# A minibinder against a four-helix bundle copper-binding protein

The binder covers a mostly helical surface on its target, a four-helix bundle copper-binding protein from Pseudomonadota. Phenylalanine, methionine, leucine and valine side chains form a hydrophobic patch there, bordered by polar residues and a short glycine loop.

Target sequence: MSPVAEIPGEHPVADMKRCIEDCLRCSRVCFSMAMNHCLEQGGPHVEPTHFRLMTICSDLCRLTADAMIANFILHEELCRACARVCEECAASCRDLDGMEECVDACEHCSKSCAAMLRR

Starting binder, 72 residues: MPDLSKLSPKQAIRAALEVLEAAGGRHAHAAAQKVVNAKTHEKRIHLLRNAVVASGLSPEEFRKIYDEAAKS

Predicted starting complex, target first:
Amino acid sequence: MSPVAEIPGEHPVADMKRCIEDCLRCSRVCFSMAMNHCLEQGGPHVEPTHFRLMTICSDLCRLTADAMIANFILHEELCRACARVCEECAASCRDLDGMEECVDACEHCSKSCAAMLRR
Amino acid sequence: MPDLSKLSPKQAIRAALEVLEAAGGRHAHAAAQKVVNAKTHEKRIHLLRNAVVASGLSPEEFRKIYDEAAKS
Repeated sequence: MSPVAEIPGEHPVADMKRCIEDCLRCSRVCFSMAMNHCLEQGGPHVEPTHFRLMTICSDLCRLTADAMIANFILHEELCRACARVCEECAASCRDLDGMEECVDACEHCSKSCAAMLRR
Repeated sequence: MPDLSKLSPKQAIRAALEVLEAAGGRHAHAAAQKVVNAKTHEKRIHLLRNAVVASGLSPEEFRKIYDEAAKS
């Protein structure tokens, strides 16, 4: 028998894989919506604080996913920052028309990143 | 903000690249690609205006970029 036992303090492989997938999706959605929908709409969609938040959220999510893929020793610190930034980005997007996919991606990513911290 | 509609397509593309370079960030060349690939000059100016606002550049910073682009 070759059982796979969960080690205390370790993330199950499936949970980390899900978090990686949520971060990659959030990164793609935030970047795409910032560069397409937001730039095309103008006005509140390109308010500098909101736009910067979208682009930083995208970059941080990608870095966080890469850190988990690489087993970077400090990936949990990146998850902590990513969960917070995604929460802020979702809130910023909720006030704007046509941003529902970004809100959904950011909410899922924030929850997945936060779950990585509860171990 | 200066009158962006006075810029030719080449000048608007130059200004967009300078705005994104000055504002920094990894998104700079993707936003520049949208300006470069705009199907009409009207859309190019629209996207440039939105990129300038998104950049948070001061009016003085953008004026310098505008003046340099207008010389080309």

At the start, binder helix 2 sets His27 and Ala30 against target Phe31 and Met35, while its Lys34 reaches target Asn36. Binder helix 3 lies across target Leu39, Glu40, Gly42, Val46 and Phe51.

Every structure and binding outcome here is computed, not measured. Each candidate is made from the best design so far, the working design, and compared with it.

## The hydrophobic patch and its margins

The first candidate pairs Ala54→Tyr with Ser55→Trp, and its predicted effect is to reduce binding. Binder Ala54, in helix 3, rests against target Val46 and Phe51, while Ser55 has no consistent partner. The candidate cannot be placed reliably on the target. A tyrosine ring may be too large for the alanine's space, though the tryptophan could also be responsible.

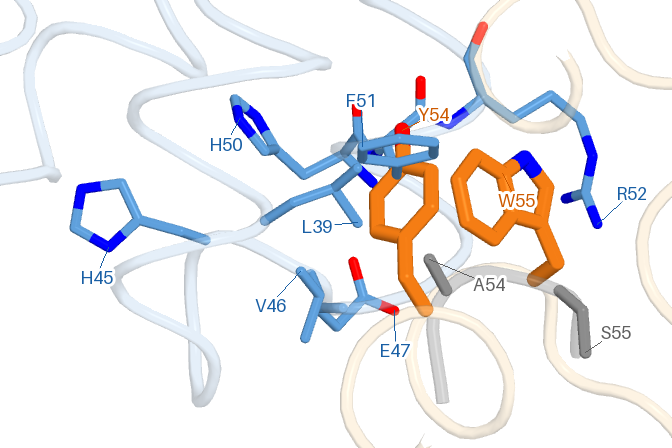
Ala54→Tyr and Ser55→Trp overlaid on the earlier pose near target Val46 and Phe51, with old side chains gray, new ones orange and target residues blue. Each close-up shows one of several predicted models, with close polar atoms joined by dashes; the text counts only contacts that most of the models share.

The thing to know about Ala30→Asn with Val53→Ser is that the pair weakens the modelled interaction. Binder Ala30 meets target Phe31 and Met35, and binder Val53 meets target Val46. No dependable binding geometry emerges, but polar side chains would plausibly cover these greasy surfaces less well.

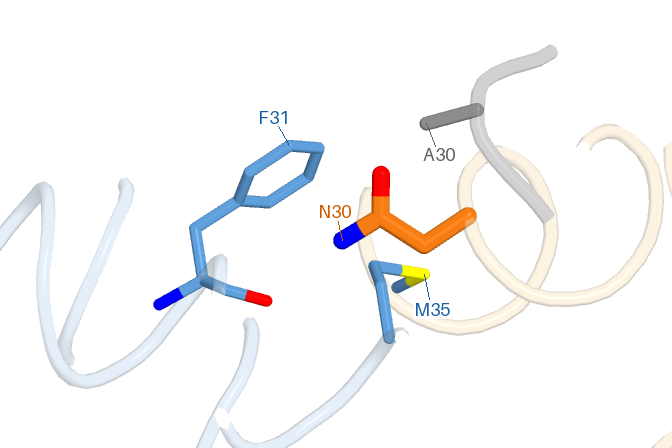
Ala30→Asn superimposed on the earlier pose, beside target Phe31 and Met35.

The His46→Lys and Arg63→Gln candidate is one to drop, as it is predicted to bind worse. Binder His46, in helix 3, hydrogen-bonds to the backbone of target Glu40, whereas Arg63, in helix 4, makes no regular contact. The new arrangement is uncertain, and the old contacts do not show which substitution costs more.

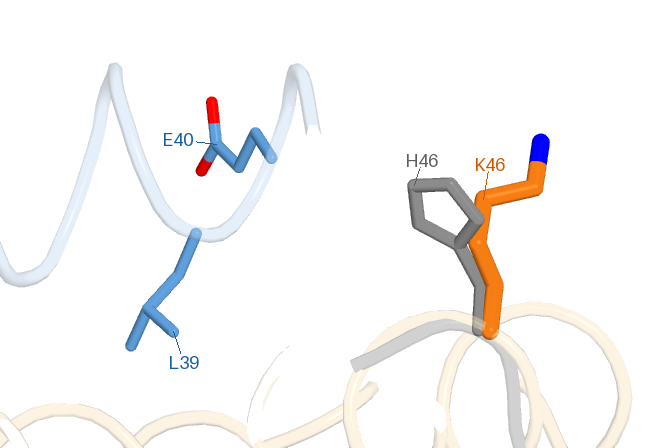
His46→Lys placed on the earlier pose, with target Leu39 and Glu40.

With Ala30→Arg and Gln33→Thr, both in helix 2, the binder should hold the target less avidly than the working design does, according to the prediction. Binder Gln33 has no lasting contact to lose. A long, charged arginine may be a poor neighbor for target Phe31 and Met35, although there is no trustworthy pose to confirm this.

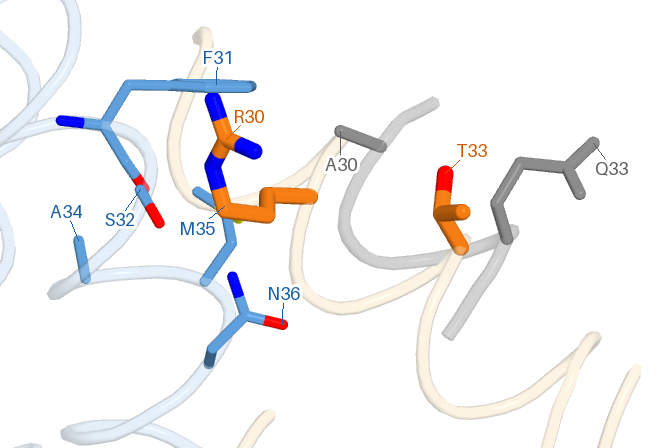
Ala30→Arg and Gln33→Thr overlaid on the earlier pose, near target Phe31, Met35 and Asn36.

## Around target Met35 and Leu39

Once Leu47→Asn and Asn50→His are introduced in helix 3, the design becomes a weaker predicted binder. Binder Leu47 covers target Leu39. Binder Asn50 hydrogen-bonds to that leucine's backbone and nestles against target Leu39, Gly42 and Val46. The candidate's placement is unresolved, and either lost hydrophobic cover or a ring in place of the compact amide could be the cause.

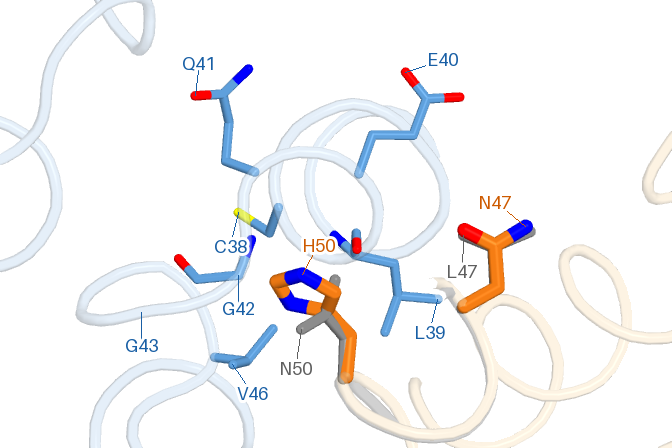
Leu47→Asn and Asn50→His on the earlier pose, with target Leu39, Gly42 and Val46.

What Asn50→Arg with Gly56→Tyr does to computed binding is reduce it. Binder Gly56, in a loop, only grazes target Pro48. With no reliable pose, the reasons are inferred: arginine may be too long to reproduce the asparagine's bond to target Leu39, and tyrosine may restrict a turn that glycine allows.

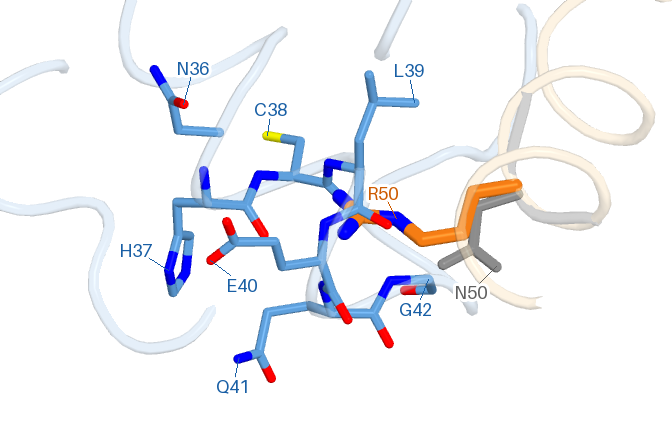
Asn50→Arg superimposed on the earlier pose, along target Asn36 through Gly42.

The point about Ala30→Ile with Lys34→His is that they weaken the predicted interaction. Binder Lys34 lies along target Met35 and hydrogen-bonds to target Asn36. The shorter histidine may miss that bond, and a branched isoleucine may sit awkwardly by target Phe31, but the new contacts cannot be assigned with confidence.

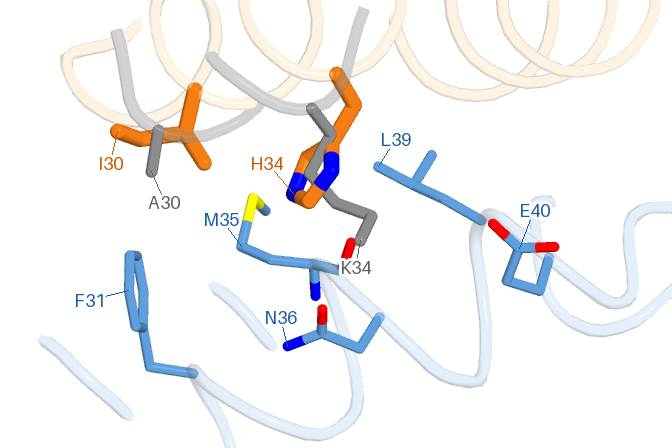
Ala30→Ile and Lys34→His beside target Phe31, Met35 and Asn36.

The Ala28→Met and Ala51→Phe candidate is one to keep, as it is predicted to bind better. Binder Ala28, in helix 2, has no consistent contact, whereas methionine reaches target Phe51. The binder's own position 51 only brushes target Leu39 before and after, and binder Lys34 gains packing against that leucine. A flexible, nonpolar methionine against an aromatic ring is a plausible source of the gain, though neither substitution is tested alone. Both enter the working design.

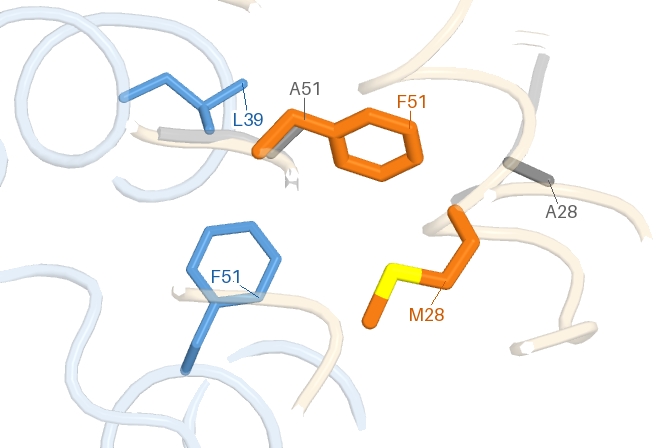
Ala28→Met and Ala51→Phe with target Leu39 and Phe51.

The candidate carrying Ala30→Tyr and Phe51→Tyr is expected to bind more avidly than the working design, and both substitutions carry forward. Binder Tyr30 keeps the contact with target Phe31 but gives up Met35. Binder Tyr51 still only skims target Leu39, and binder Lys34 loses its packing there. These contacts do not explain the improvement.

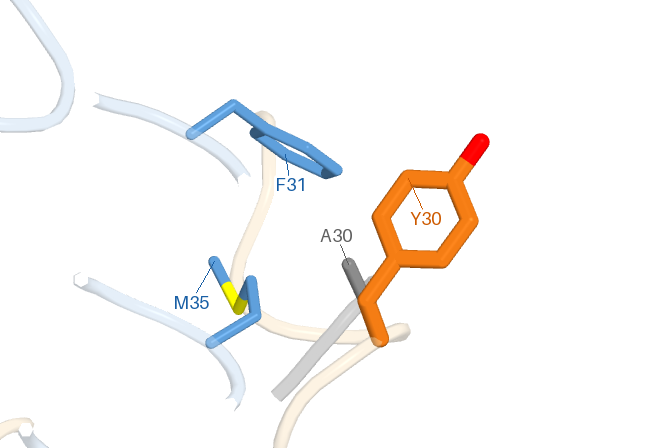
Ala30→Tyr next to target Phe31 and Met35.

Once Leu47→Asn and Asn50→Tyr are in place, the design becomes a far weaker binder in the prediction, with no settled position on the target. Both original side chains lie against target Leu39. As with the earlier pair at these positions, a likely reading is that a polar residue at 47, a ring at 50, or both disrupt that close fit.

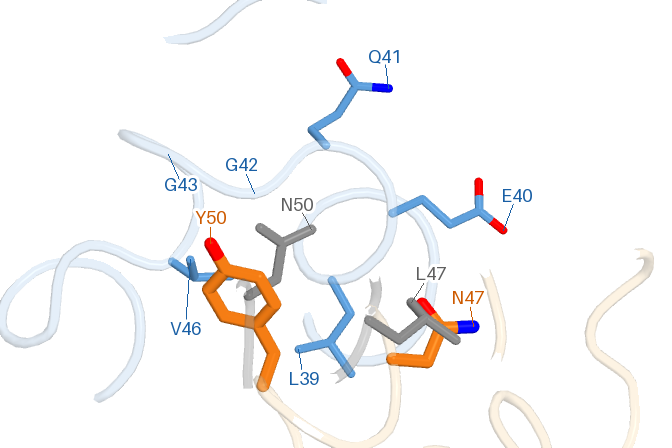
Leu47→Asn and Asn50→Tyr near target Leu39, Gly42 and Val46.

## From target Phe31 to Val46

The predicted effect of Tyr30→Trp with Ala54→Lys is to reduce binding sharply. Binder Tyr30 leans on target Phe31, and binder Ala54 on target Val46 and Phe51. Where their replacements sit is unclear. Lysine would bring length and charge into a hydrophobic spot, and the larger tryptophan ring may add to the difficulty.

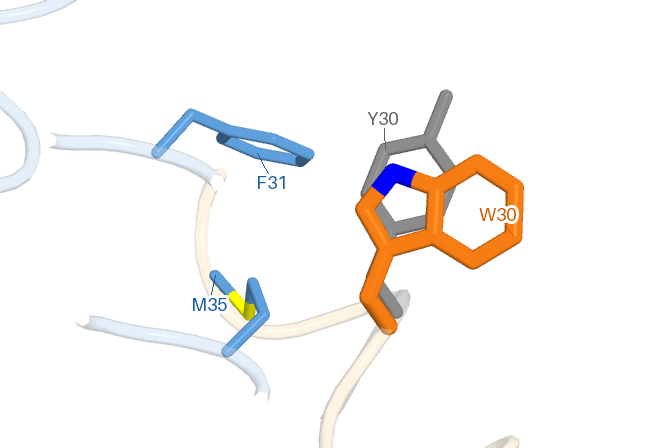
Tyr30→Trp overlaid on the earlier pose, beside target Phe31 and Met35.

The thing to know about Tyr30→Ile with Lys34→Asn is that the pair greatly weakens the computed interaction. Binder Ile30 touches both target Phe31 and Met35. Binder Asn34 bonds to the backbone of target Met35, replacing the lysine's packing there and its hydrogen bond to target Asn36. Binder His27 also stops resting against target Asp59. The lysine's reach may matter, but both candidates that remove it also carry Ile30, so the effects cannot be separated.

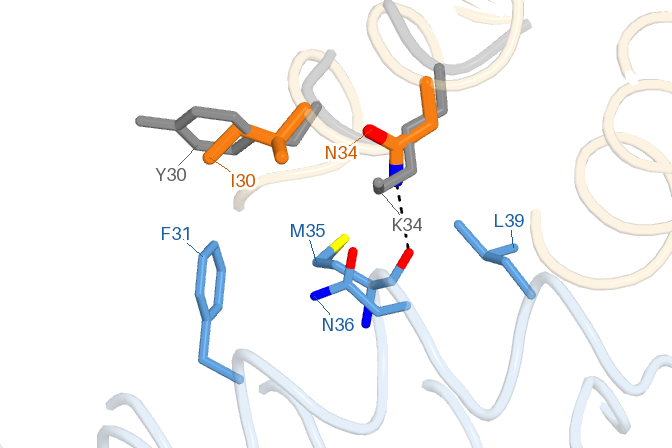
Tyr30→Ile and Lys34→Asn with target Phe31, Met35, Asn36 and Leu39.

The His27→Arg and Asn50→Arg candidate is dropped, with far worse predicted binding. In the working design, His27 lies against target Phe31 and Asp59 and hydrogen-bonds to the aspartate, while Asn50 bonds to the backbone of target Leu39. Arginine could in principle pair with an aspartate, yet no convincing complex emerges. Shape may count for more than charge at one or both sites.

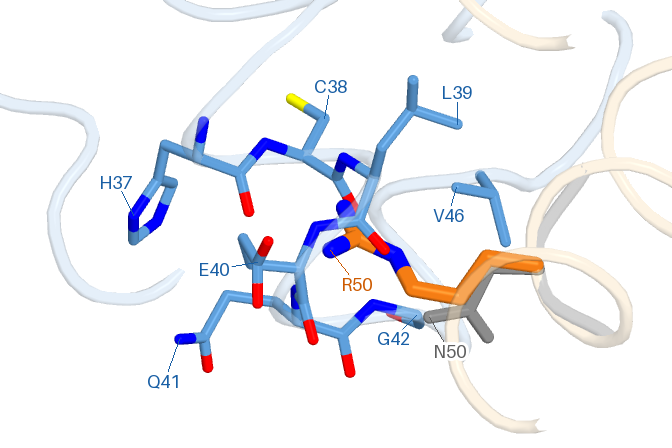
Asn50→Arg placed on the earlier pose, near target Leu39, Gly42 and Val46.

With Leu47→Ser and Ala54→Leu, the binder is expected to hold the target much less avidly than the working design does. Its pose is uncertain, but serine would offer target Leu39 little nonpolar surface, and leucine may crowd target Val46 and Phe51. Aromatic, charged and aliphatic replacements for binder Ala54 all accompany losses, which suggests a size limit without proving one.

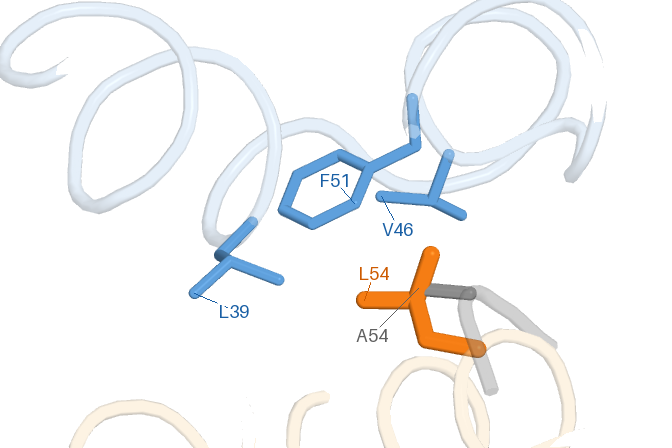
Ala54→Leu among target Leu39, Val46 and Phe51.

Once Leu20→Gly and Tyr30→Ala are introduced, the design becomes a tighter predicted binder, and both are retained. Binder position 20, in helix 1, has no regular target contact with either residue, and Ala30 still meets target Phe31. Nearby, binder His27 gains a hydrogen bond to the backbone of target Thr55, binder Ala31 settles against target Met35, and binder Lys34 shifts its packing from target Met35 to Leu39. Helix 2 may seat more snugly, through either substitution or both.

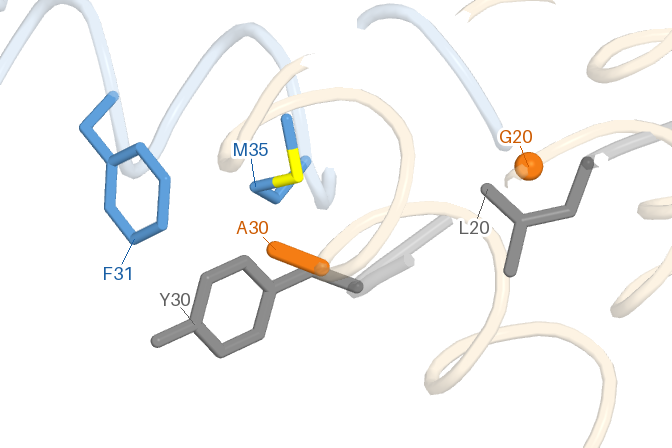
Tyr30→Ala and Leu20→Gly, shown with target Phe31 and Met35.

What His46→Lys with Val53→Lys does to predicted binding is essentially nothing, so the working design stays as it is. Binder Lys46 preserves the hydrogen bond to the backbone of target Glu40. Binder Lys53 still lies against target Val46, presumably through its hydrocarbon stem, and adds a bond to the backbone of target Gly43. The pair may be tolerated because the old contacts survive.

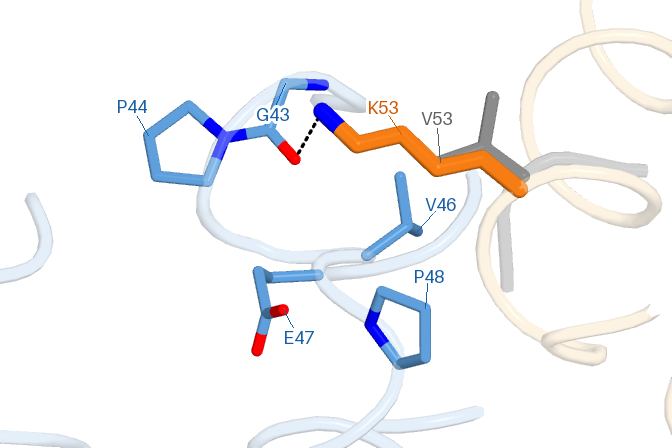
Val53→Lys beside target Gly43, Val46 and Pro48.

## The interface as a whole

The best design overall differs from the start by Leu20→Gly, Ala28→Met and Ala51→Tyr. It is predicted to bind far better than the start, and its interface is modelled with confidence.

Final sequence: MPDLSKLSPKQAIRAALEVGEAAGGRHMHAAAQKVVNAKTHEKRIHLLRNYVVASGLSPEEFRKIYDEAAKS

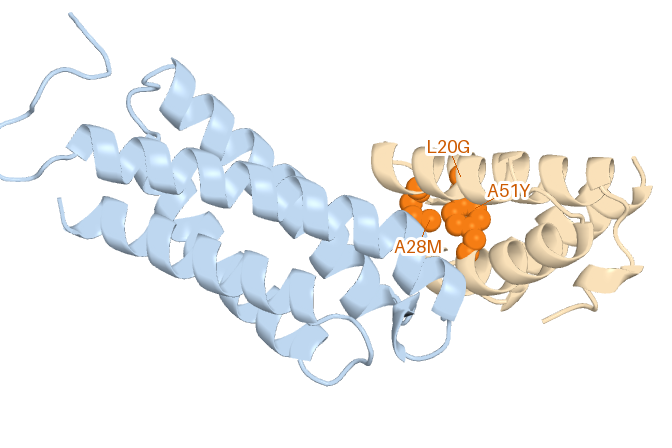
The whole final complex, with the target pale blue, the binder pale orange and side chains that differ from the start as orange spheres.

The predictions favor close nonpolar cover of the target's patch, with polar bonds around it. On binder helix 2, that means methionine at 28 reaching target Phe51, and alanines at 30 and 31 against target Phe31 and Met35, respectively. Tyrosine is also accommodated at 30, so small size is no strict rule there. Binder His27 hydrogen-bonds to target Thr55 and Asp59, binder Arg26 forms a salt bridge with that aspartate, and the long binder Lys34 spans target Asn36 and Leu39.

On binder helix 3, they favor a hydrophobic leucine at 47 over target Leu39, a compact asparagine at 50 bonding to that residue's backbone, and a small alanine at 54 against target Val46 and Phe51. Binder positions 46 and 53 appear more permissive, accepting lysines that keep the contacts with target Glu40 and Val46.

The predictions argue against bulky residues at binder positions 50 and 54, small polar ones at 47, and replacing His27 or Lys34. Because every candidate changes two residues, each single-position preference remains an inference.